Engineer: A proline sits at the heart of this site on a bacterial DUF523 domain-containing protein, and our binder is a nanobody.

The target is: MITVSACLCGVNCRYDGRNSYHNALMEKLASEDFLPVCPEVLGGLSVPRTPARIIGGTGYNVLKGTARVINDKGRDVTGAFLKGAFAVLAILQEHSVSRCYVKDKSPSCGFGKGSLANNRITGVCSALLDQKGIQVIEIPSEK

The starting binder is: DVQLQASGGGSVQAGGSLRLSCVASQNISDFFLMGWYRQVPGSQRERVALIIENFIKYAGSVEGRFTISRDNAKNSIYLQMNNLKPEDSAVYYCRAYGIGSYWGQGTQVTVSS

This is the structural model for those sequences.
Amino acid sequence: MITVSACLCGVNCRYDGRNSYHNALMEKLASEDFLPVCPEVLGGLSVPRTPARIIGGTGYNVLKGTARVINDKGRDVTGAFLKGAFAVLAILQEHSVSRCYVKDKSPSCGFGKGSLANNRITGVCSALLDQKGIQVIEIPSEK
Amino acid sequence: DVQLQASGGGSVQAGGSLRLSCVASQNISDFFLMGWYRQVPGSQRERVALIIENFIKYAGSVEGRFTISRDNAKNSIYLQMNNLKPEDSAVYYCRAYGIGSYWGQGTQVTVSS
């Protein structure tokens, strides 16, 4: 079984209440058994919600306690991001998932491990899954 | 804390129909994902259908025959099962994902050939 960031599947779970439906990925996975997940909603955050970003590092630093996730109104939402990341991990472990597709440029789902590009983000959830040996595949937005 | 009550199972001849209901103890809009699973004794639970807001996905073996739906006002999801086959015989469970993961009690479906 595979998991996919829910917004890539057309679920309206983005911070603005929209989705990021990815035509090529959905065609590729048309006959696959996959489960949509959204770490931010699973962590108790609403739709819509105030956008957030990681302050003080990457998702790996958030997991260590040396960075935080702060929304655009200055509220600390680190707890919700961590709760959501562990909720996703629990789902993946229950279904013996070893591979997941994640949206780029997300403080939860971005995965820029090993990249020297300055615009790449490794989100809290993707960092956790990577540390647990789950293959994380980042899907860039369609043009 | 969260309770899911599944009902509507029973015995039916092949080709018949049944409608399963699952009532939640809280607003189903608070869950990210809800769905139906089934289990034959000695096997692991199999996902039959899932619903997330405007997204629905079925197992290939039931697509075209089963329909999942939700009614937020009644805190319920449903599974309409048409053209039932003996291989659809199982205990059916509803499930919800939110901050936690929850299972309903099973309801038995038996399809006679």
């Amino acid at each position: 079984m595979i998991t996919v960031s829910a917004c890539l599947c057309g679920v309206n779970c983005r911070y603005d209440g929209r989705n990021s439906y990815h035509n090529a990925l959905m065609e590729k996975l048309a006959s696959e058994d996959f489960l949509p997940v959204c770490p931010e909603v699973l962590g108790g955050l609403s739709v819509p919600r105030t956008p957030a970003r990681i302050i003080g590092g990457t998702g790996y630093n958030v997991l260590k306690g040396t960075a935080r996730v702060i929304n655009d109104k200055g509220r600390d939402v680190t707890g919700a991001f961590l709760k959501g990341a562990f909720a996703v991990l629990a789902i993946l472990q229950e279904h013996s998932v070893s591979r997941c597709y994640v949206k780029d440029k997300s403080p939860s789902c971005g995965f820029g491990k090993g990249s020297l590009a300055n615009n790449r983000i490794t989100g809290v959830c993707s960092a956790l899954l990577d540390q647990k040996g789950i293959q994380v595949i980042e899907i860039p937005s369609e043009k | 804390d969260v309770q899911l009550q599944a009902s509507g199972g029973g015995s039916v001849q092949a080709g018949g129909s049944l409608r399963l209901s699952c009532v939640a103890s809280q607003n189903i809009s608070d869950f990210f994902l809800m769905g139906w699973y089934r289990q034959v004794p000695g096997s692991q639970r199999e996902r039959v259908a899932l619903i997330i807001e405007n997204f629905i996905k079925y197992a290939g073996s039931v697509e075209g025959r089963f329909t999942i739906s939700r009614d937020n006002a009644k805190n319920s999801i449903y599974l309409q099962m048409n053209n039932l086959k003996p291989e659809d015989s199982a205990v059916y469970y509803c499930r919800a994902y939110g901050i936690g993961s929850y299972w309903g009690q099973g309801t038995q479906v038996t399809v006679s050939s």

Analyst: That is target Pro36, on a hydrophobic strand with helices nearby. The binder meets this surface with its loops CDR1, CDR2 and CDR3, while its framework Arg47 forms a salt bridge with target Asp33. Numbering is sequential along each chain, with no antibody scheme. All structures and outcomes here are computed, not measured.

Engineer: With the start as the parent sequence, is F32L with Y97F predicted to be an improvement?

Analyst: No, a large step backward. In the parent, CDR1 Phe32 nestles among target Ala6, Pro36, Val37, Cys38, Val41 and Leu42, and CDR3 Tyr97 rests on target Ile91. The candidate has no reliable pose. Leucine may underfill that hydrophobic patch, though the lost tyrosine hydroxyl could also matter.

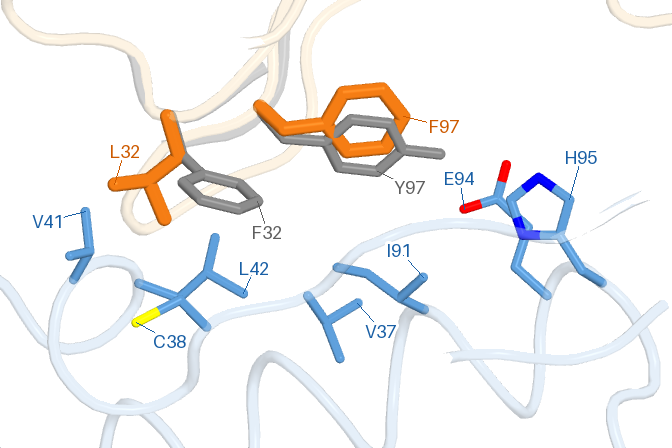
F32L and Y97F laid onto the parent's pose, with old side chains gray, new ones orange and target residues, including Val37, Leu42 and Ile91, blue. Here and below, any dashes link polar atoms that lie close in one sampled model; the text goes by what most predictions agree on, which may be fewer bonds.

Engineer: What would you expect from N54Y with K57V?

Analyst: Expect much weaker binding. In CDR2, Asn54 hydrogen-bonds to the backbone of target Gly10, while Lys57 bonds to that of target Glu32 and lies against target Phe34. The new contacts are uncertain, but valine's side chain cannot hydrogen-bond, and tyrosine may crowd the target loop.

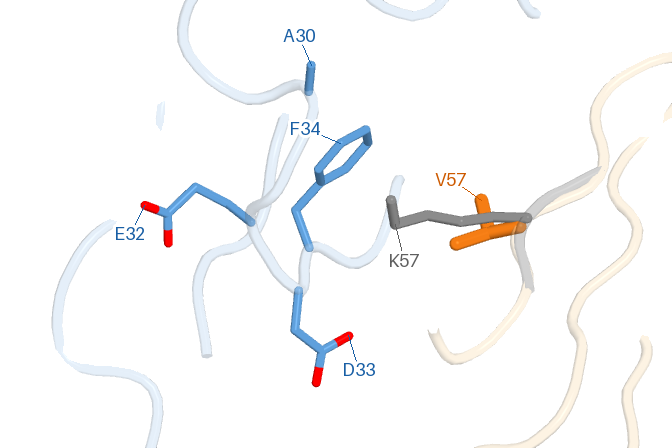
K57V laid onto the parent's pose, near target Glu32 and Phe34.

Engineer: Would L33F with R95W lose grip on the target?

Analyst: Yes, its predicted grip loosens sharply. CDR1 Leu33 normally leans on target Leu35, and CDR3 Arg95 forms a salt bridge with target Glu94. Tryptophan removes that charge pairing and both swaps add bulky rings, which may be why no convincing complex emerges.

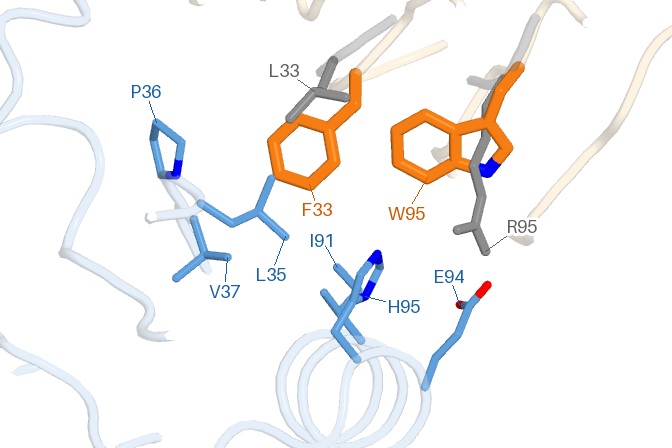
L33F and R95W with target Leu35, Pro36 and Glu94.

Engineer: Is Y97S with I99V predicted to beat the parent sequence?

Analyst: No, it falls far behind. Both swaps shrink CDR3 side chains, Tyr97 against target Ile91 and Ile99 against target Gly44. The candidate cannot be placed with confidence. Losing the aromatic ring over a hydrophobic helix residue is a plausible cause.

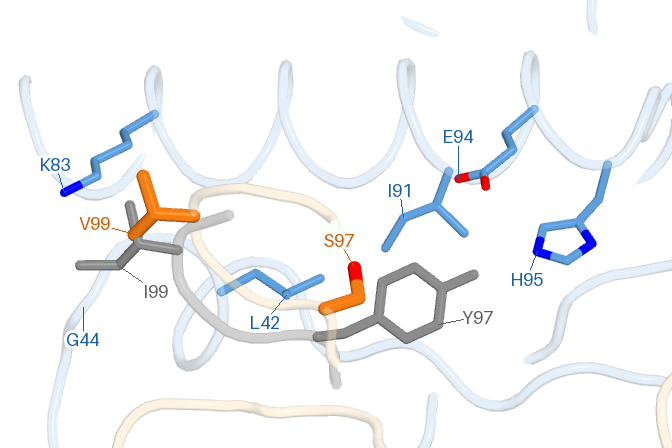
Y97S and I99V with target Leu42, Gly44 and Ile91.

Engineer: What should I expect from G98S, I99A and S101T?

Analyst: Expect roughly unchanged binding. In CDR3, Ala99 trades isoleucine's contact with target Gly44 for packing on target Lys83 and a backbone-to-backbone hydrogen bond with target Leu42. Binder position 98 grazes that leucine either way, and 101 shifts its faint contact from target Glu94 to Ile91. The changes seem to balance, and none is kept.

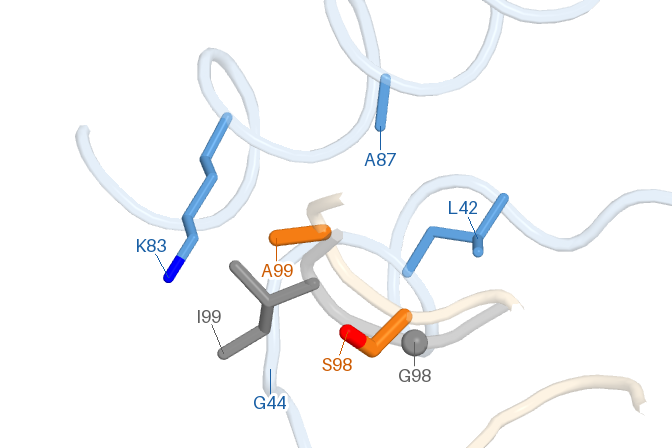
G98S and I99A with target Leu42, Gly44 and Lys83.

Engineer: Would F32Y with K57Q loosen the binder's hold?

Analyst: Yes, severely, in the prediction. Tyrosine brings a hydroxyl into the hydrophobic patch around binder Phe32, and glutamine is uncharged and may lack lysine's reach to the backbone of target Glu32. Without a trustworthy pose, either could be responsible.

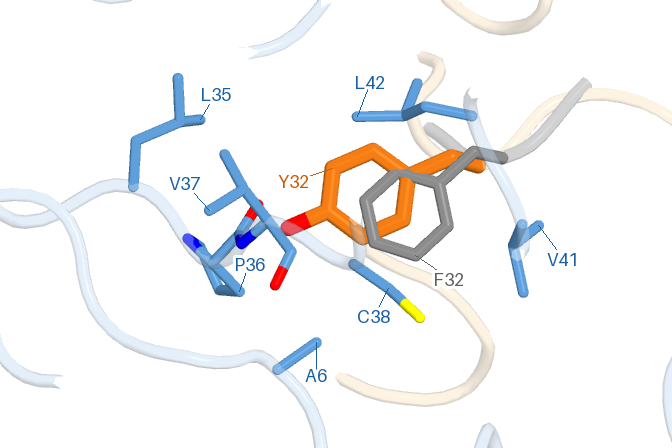
F32Y laid onto the parent's pose, among target Ala6, Pro36, Cys38 and Val41.

Engineer: Do L33D, N54D and I99V improve the prediction?

Analyst: No, it is roughly equal, so the parent stays. Binder Asp33 only brushes target Leu35 and Pro36, Asp54 loses the bond to target Gly10, and Val99 skims target Leu42, Gly44 and Lys83. Binder Phe32 also leaves target Pro36. Perhaps in compensation, binder Leu50 settles against target Leu35, and binder Glu53 bonds to the backbone of target Asn12.

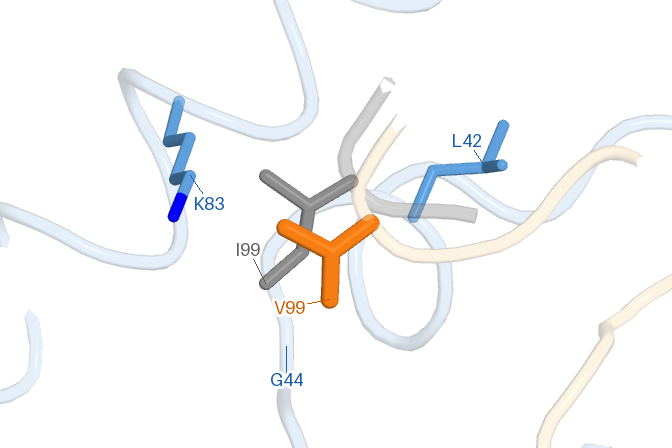
I99V with target Leu42, Gly44 and Lys83.

Engineer: What would you expect if we applied L33R and N54S?

Analyst: Expect far weaker binding, with no dependable pose. Arginine puts a long, charged chain where leucine meets target Leu35, and serine may fall short of target Gly10. Both positions accept aspartate in the previous candidate, so the trouble may lie more in what is added than in what is lost.

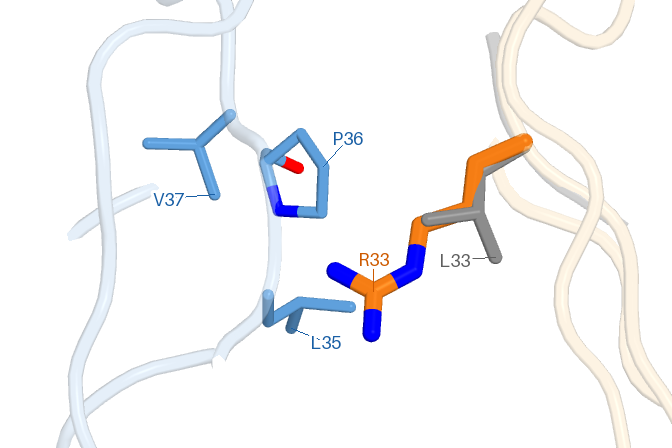
L33R laid onto the parent's pose, beside target Leu35, Pro36 and Val37.

Engineer: Would N54A with F55L lose grip?

Analyst: Yes, the modelled grip is much looser. CDR2 Phe55 spans target Cys9, Val11, Phe34 and Pro36, bridging toward the strand with a broad ring that leucine probably cannot match. Alanine also drops the side-chain bond to target Gly10. Where this candidate would sit is unclear.

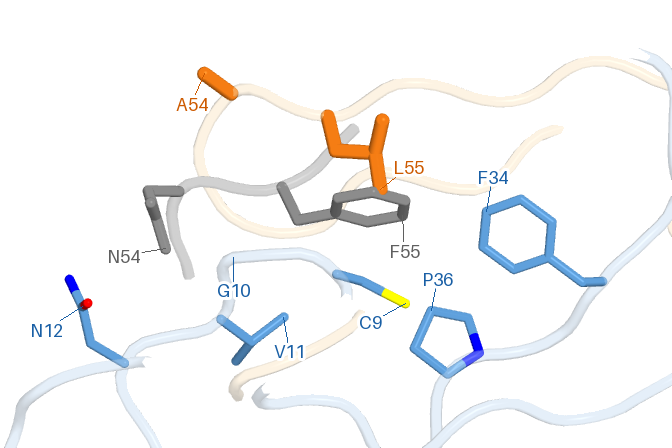
N54A and F55L with target Gly10, Val11, Phe34 and Pro36.

Engineer: Is I56K with G98S and I99A a predicted improvement?

Analyst: Yes, an improvement, and it becomes the parent sequence. Binder Ala99 rests on target Lys83 in place of Gly44, and Ser98 still just grazes target Leu42. CDR2 position 56 has no lasting target contact before or after. The same CDR3 pair gives no gain alongside S101T, so Lys56 or keeping Ser101 may matter, but the contacts don't explain how.

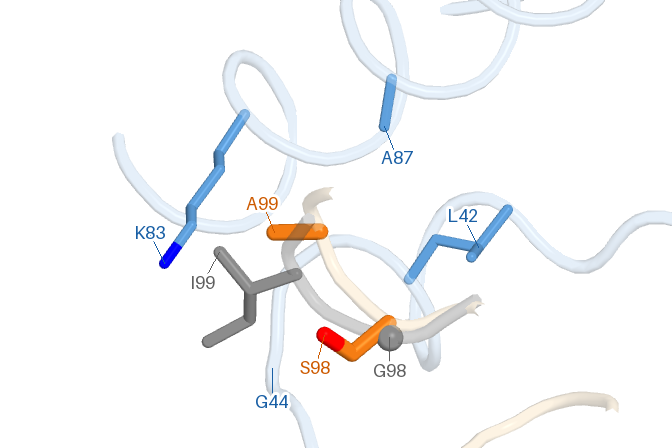
G98S and I99A near target Leu42, Lys83 and Ala87.

Engineer: On that parent, what do you expect from K57W, R95K and Y97V?

Analyst: Expect much weaker binding. These swaps alter the binder's links to target Glu32, Phe34, Glu94 and Ile91, and no clear arrangement replaces them. Lysine at 95 keeps the charge but lacks arginine's forked tip, tryptophan is bulky, and valine is short. Their effects cannot be separated.

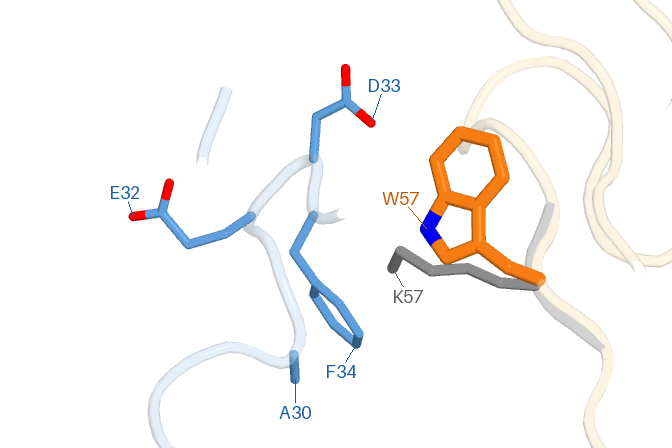
K57W laid onto the parent's pose, near target Ala30, Glu32 and Phe34.

Engineer: Would F32Y with K57Q lose grip in this new background?

Analyst: Yes, its predicted grip again loosens greatly, leaving the pose unresolved. Binder Phe32 and Lys57 have the same partners in this parent, so the same suspects apply: a hydroxyl in a hydrophobic patch and a lost bond to target Glu32.

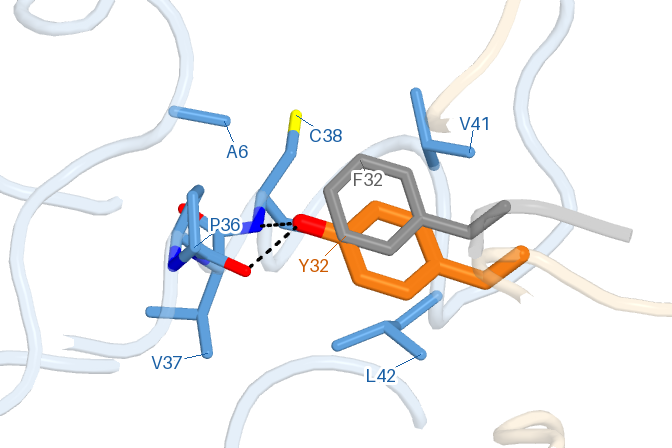
F32Y with target Ala6, Val37, Cys38 and Leu42.

Engineer: Are F32N, L33F and F55W together predicted to do better?

Analyst: No, far worse. Small, polar asparagine replaces the ring beside target Val41 and Leu42. Larger rings arrive where binder Leu33 meets target Leu35 and binder Phe55 meets target Cys9, Val11 and Pro36. That could leave both a gap and crowding, though there is no firm structure to confirm it.

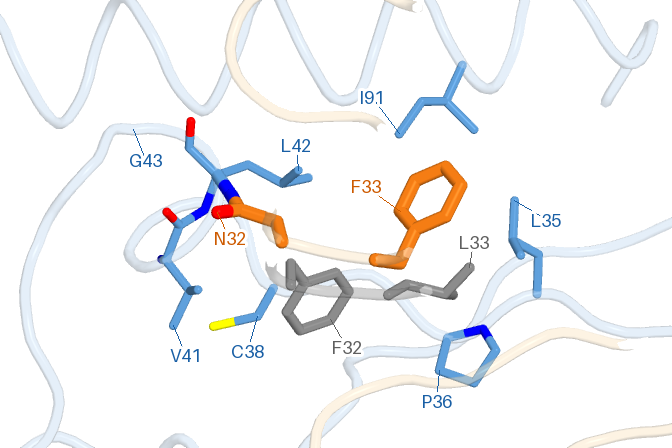
F32N and L33F with target Leu35, Pro36, Val41 and Leu42.

Engineer: What would you expect from I52M, K57L and S98G?

Analyst: Expect a steep drop in binding, with no credible placement. Methionine lengthens CDR2 position 52 against target Val11 and Pro36, and leucine cannot make lysine's bond to target Glu32. Restoring glycine beside target Leu42 seems the least likely cause, since the starting binder has it.

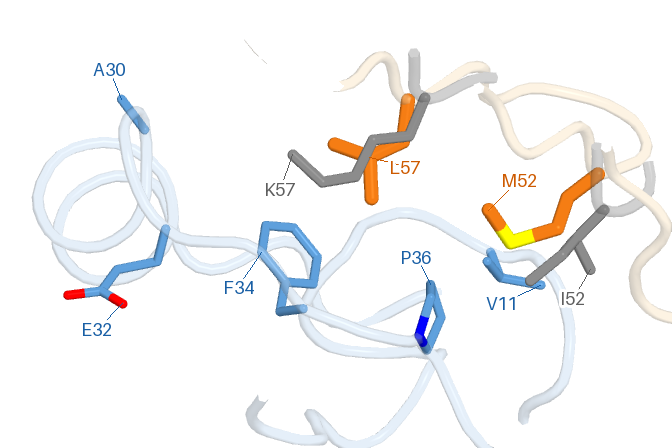
I52M and K57L with target Val11, Glu32, Phe34 and Pro36.

Engineer: Would K57Q, R95A and Y97S cost the binder its grip?

Analyst: Yes, the computed grip weakens greatly. Alanine removes the salt bridge to target Glu94, serine removes the ring on target Ile91, and glutamine may miss target Glu32. The pose is uncertain, and any of these could contribute.

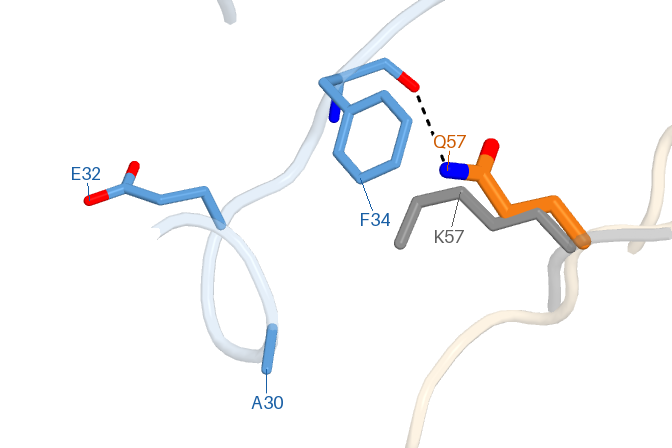
K57Q with target Ala30, Glu32 and Phe34.

Engineer: Is I52A with E53D predicted to improve on the parent sequence?

Analyst: Yes, by a large margin, and both swaps are kept. Binder Ala52 stays on target Val11 but releases Pro36, and Asp53 lightly touches target Asn12, where glutamate has no steady contact. Binder Leu33 takes up target Pro36 as Phe32 leaves it, binder Leu50 moves from that proline to target Leu35, and binder Asn54 regains its bond to target Gly10. Binder Arg47 loses its bond to the backbone of target Phe34. Shorter CDR2 side chains may let the surfaces seat better, but neither swap can be credited alone.

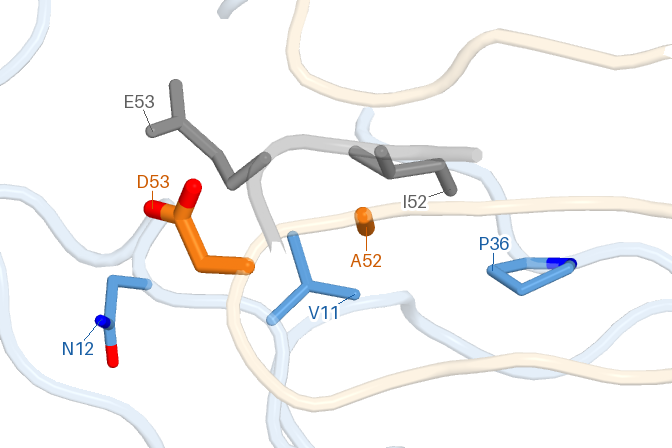
I52A and E53D with target Val11, Asn12 and Pro36.

Engineer: Which design is best overall?

Analyst: The one carrying I52A, E53D, I56K, G98S and I99A. It is predicted to bind far better than the start, with a confidently modelled interface.

Its sequence is: DVQLQASGGGSVQAGGSLRLSCVASQNISDFFLMGWYRQVPGSQRERVALIADNFKKYAGSVEGRFTISRDNAKNSIYLQMNNLKPEDSAVYYCRAYSAGSYWGQGTQVTVSS

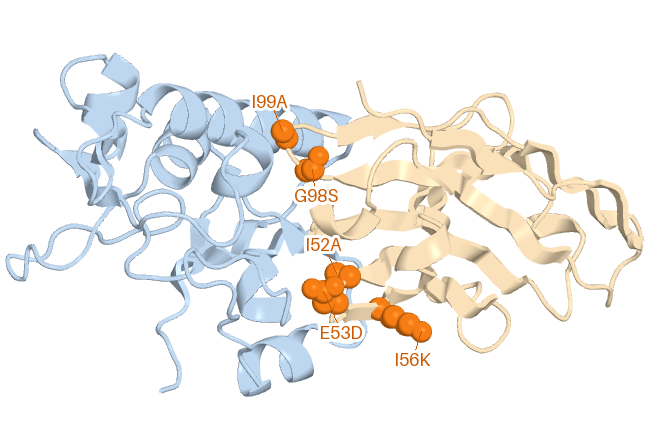
The whole final complex, with the target pale blue, the binder pale orange and side chains that differ from the start as orange spheres.

Engineer: So what does this target want from a binder?

Analyst: The predictions favor a hydrophobic center with polar anchors around it. Binder Phe32 fills the patch by target Ala6, Val41 and Leu42, Phe55 covers target Cys9, Phe34 and Pro36, and Tyr97 lies across target Leu35 and Ile91. Binder Leu33 and Leu50 add packing along the strand. Around them, long basic side chains reach their partners: binder Arg47 pairs with target Asp33, Arg95 with target Glu94, and Lys57 bonds to the backbone of target Ala30 and Glu32.

They also favor compact residues near the target's loops: Ala52 and Asp53 together in CDR2, and Ser98 and Ala99 in CDR3, where the backbones of binder Ser98 and Gly100 bond to that of target Leu42. The bond from binder Asn54 to target Gly10 appears dispensable when other contacts compensate.

They disfavor replacing binder Phe32, Phe55, Lys57, Arg95 or Tyr97, even conservatively, and enlarging Leu33. Every candidate doing so fares much worse, although each carries several swaps, so the importance of any single position remains an inference.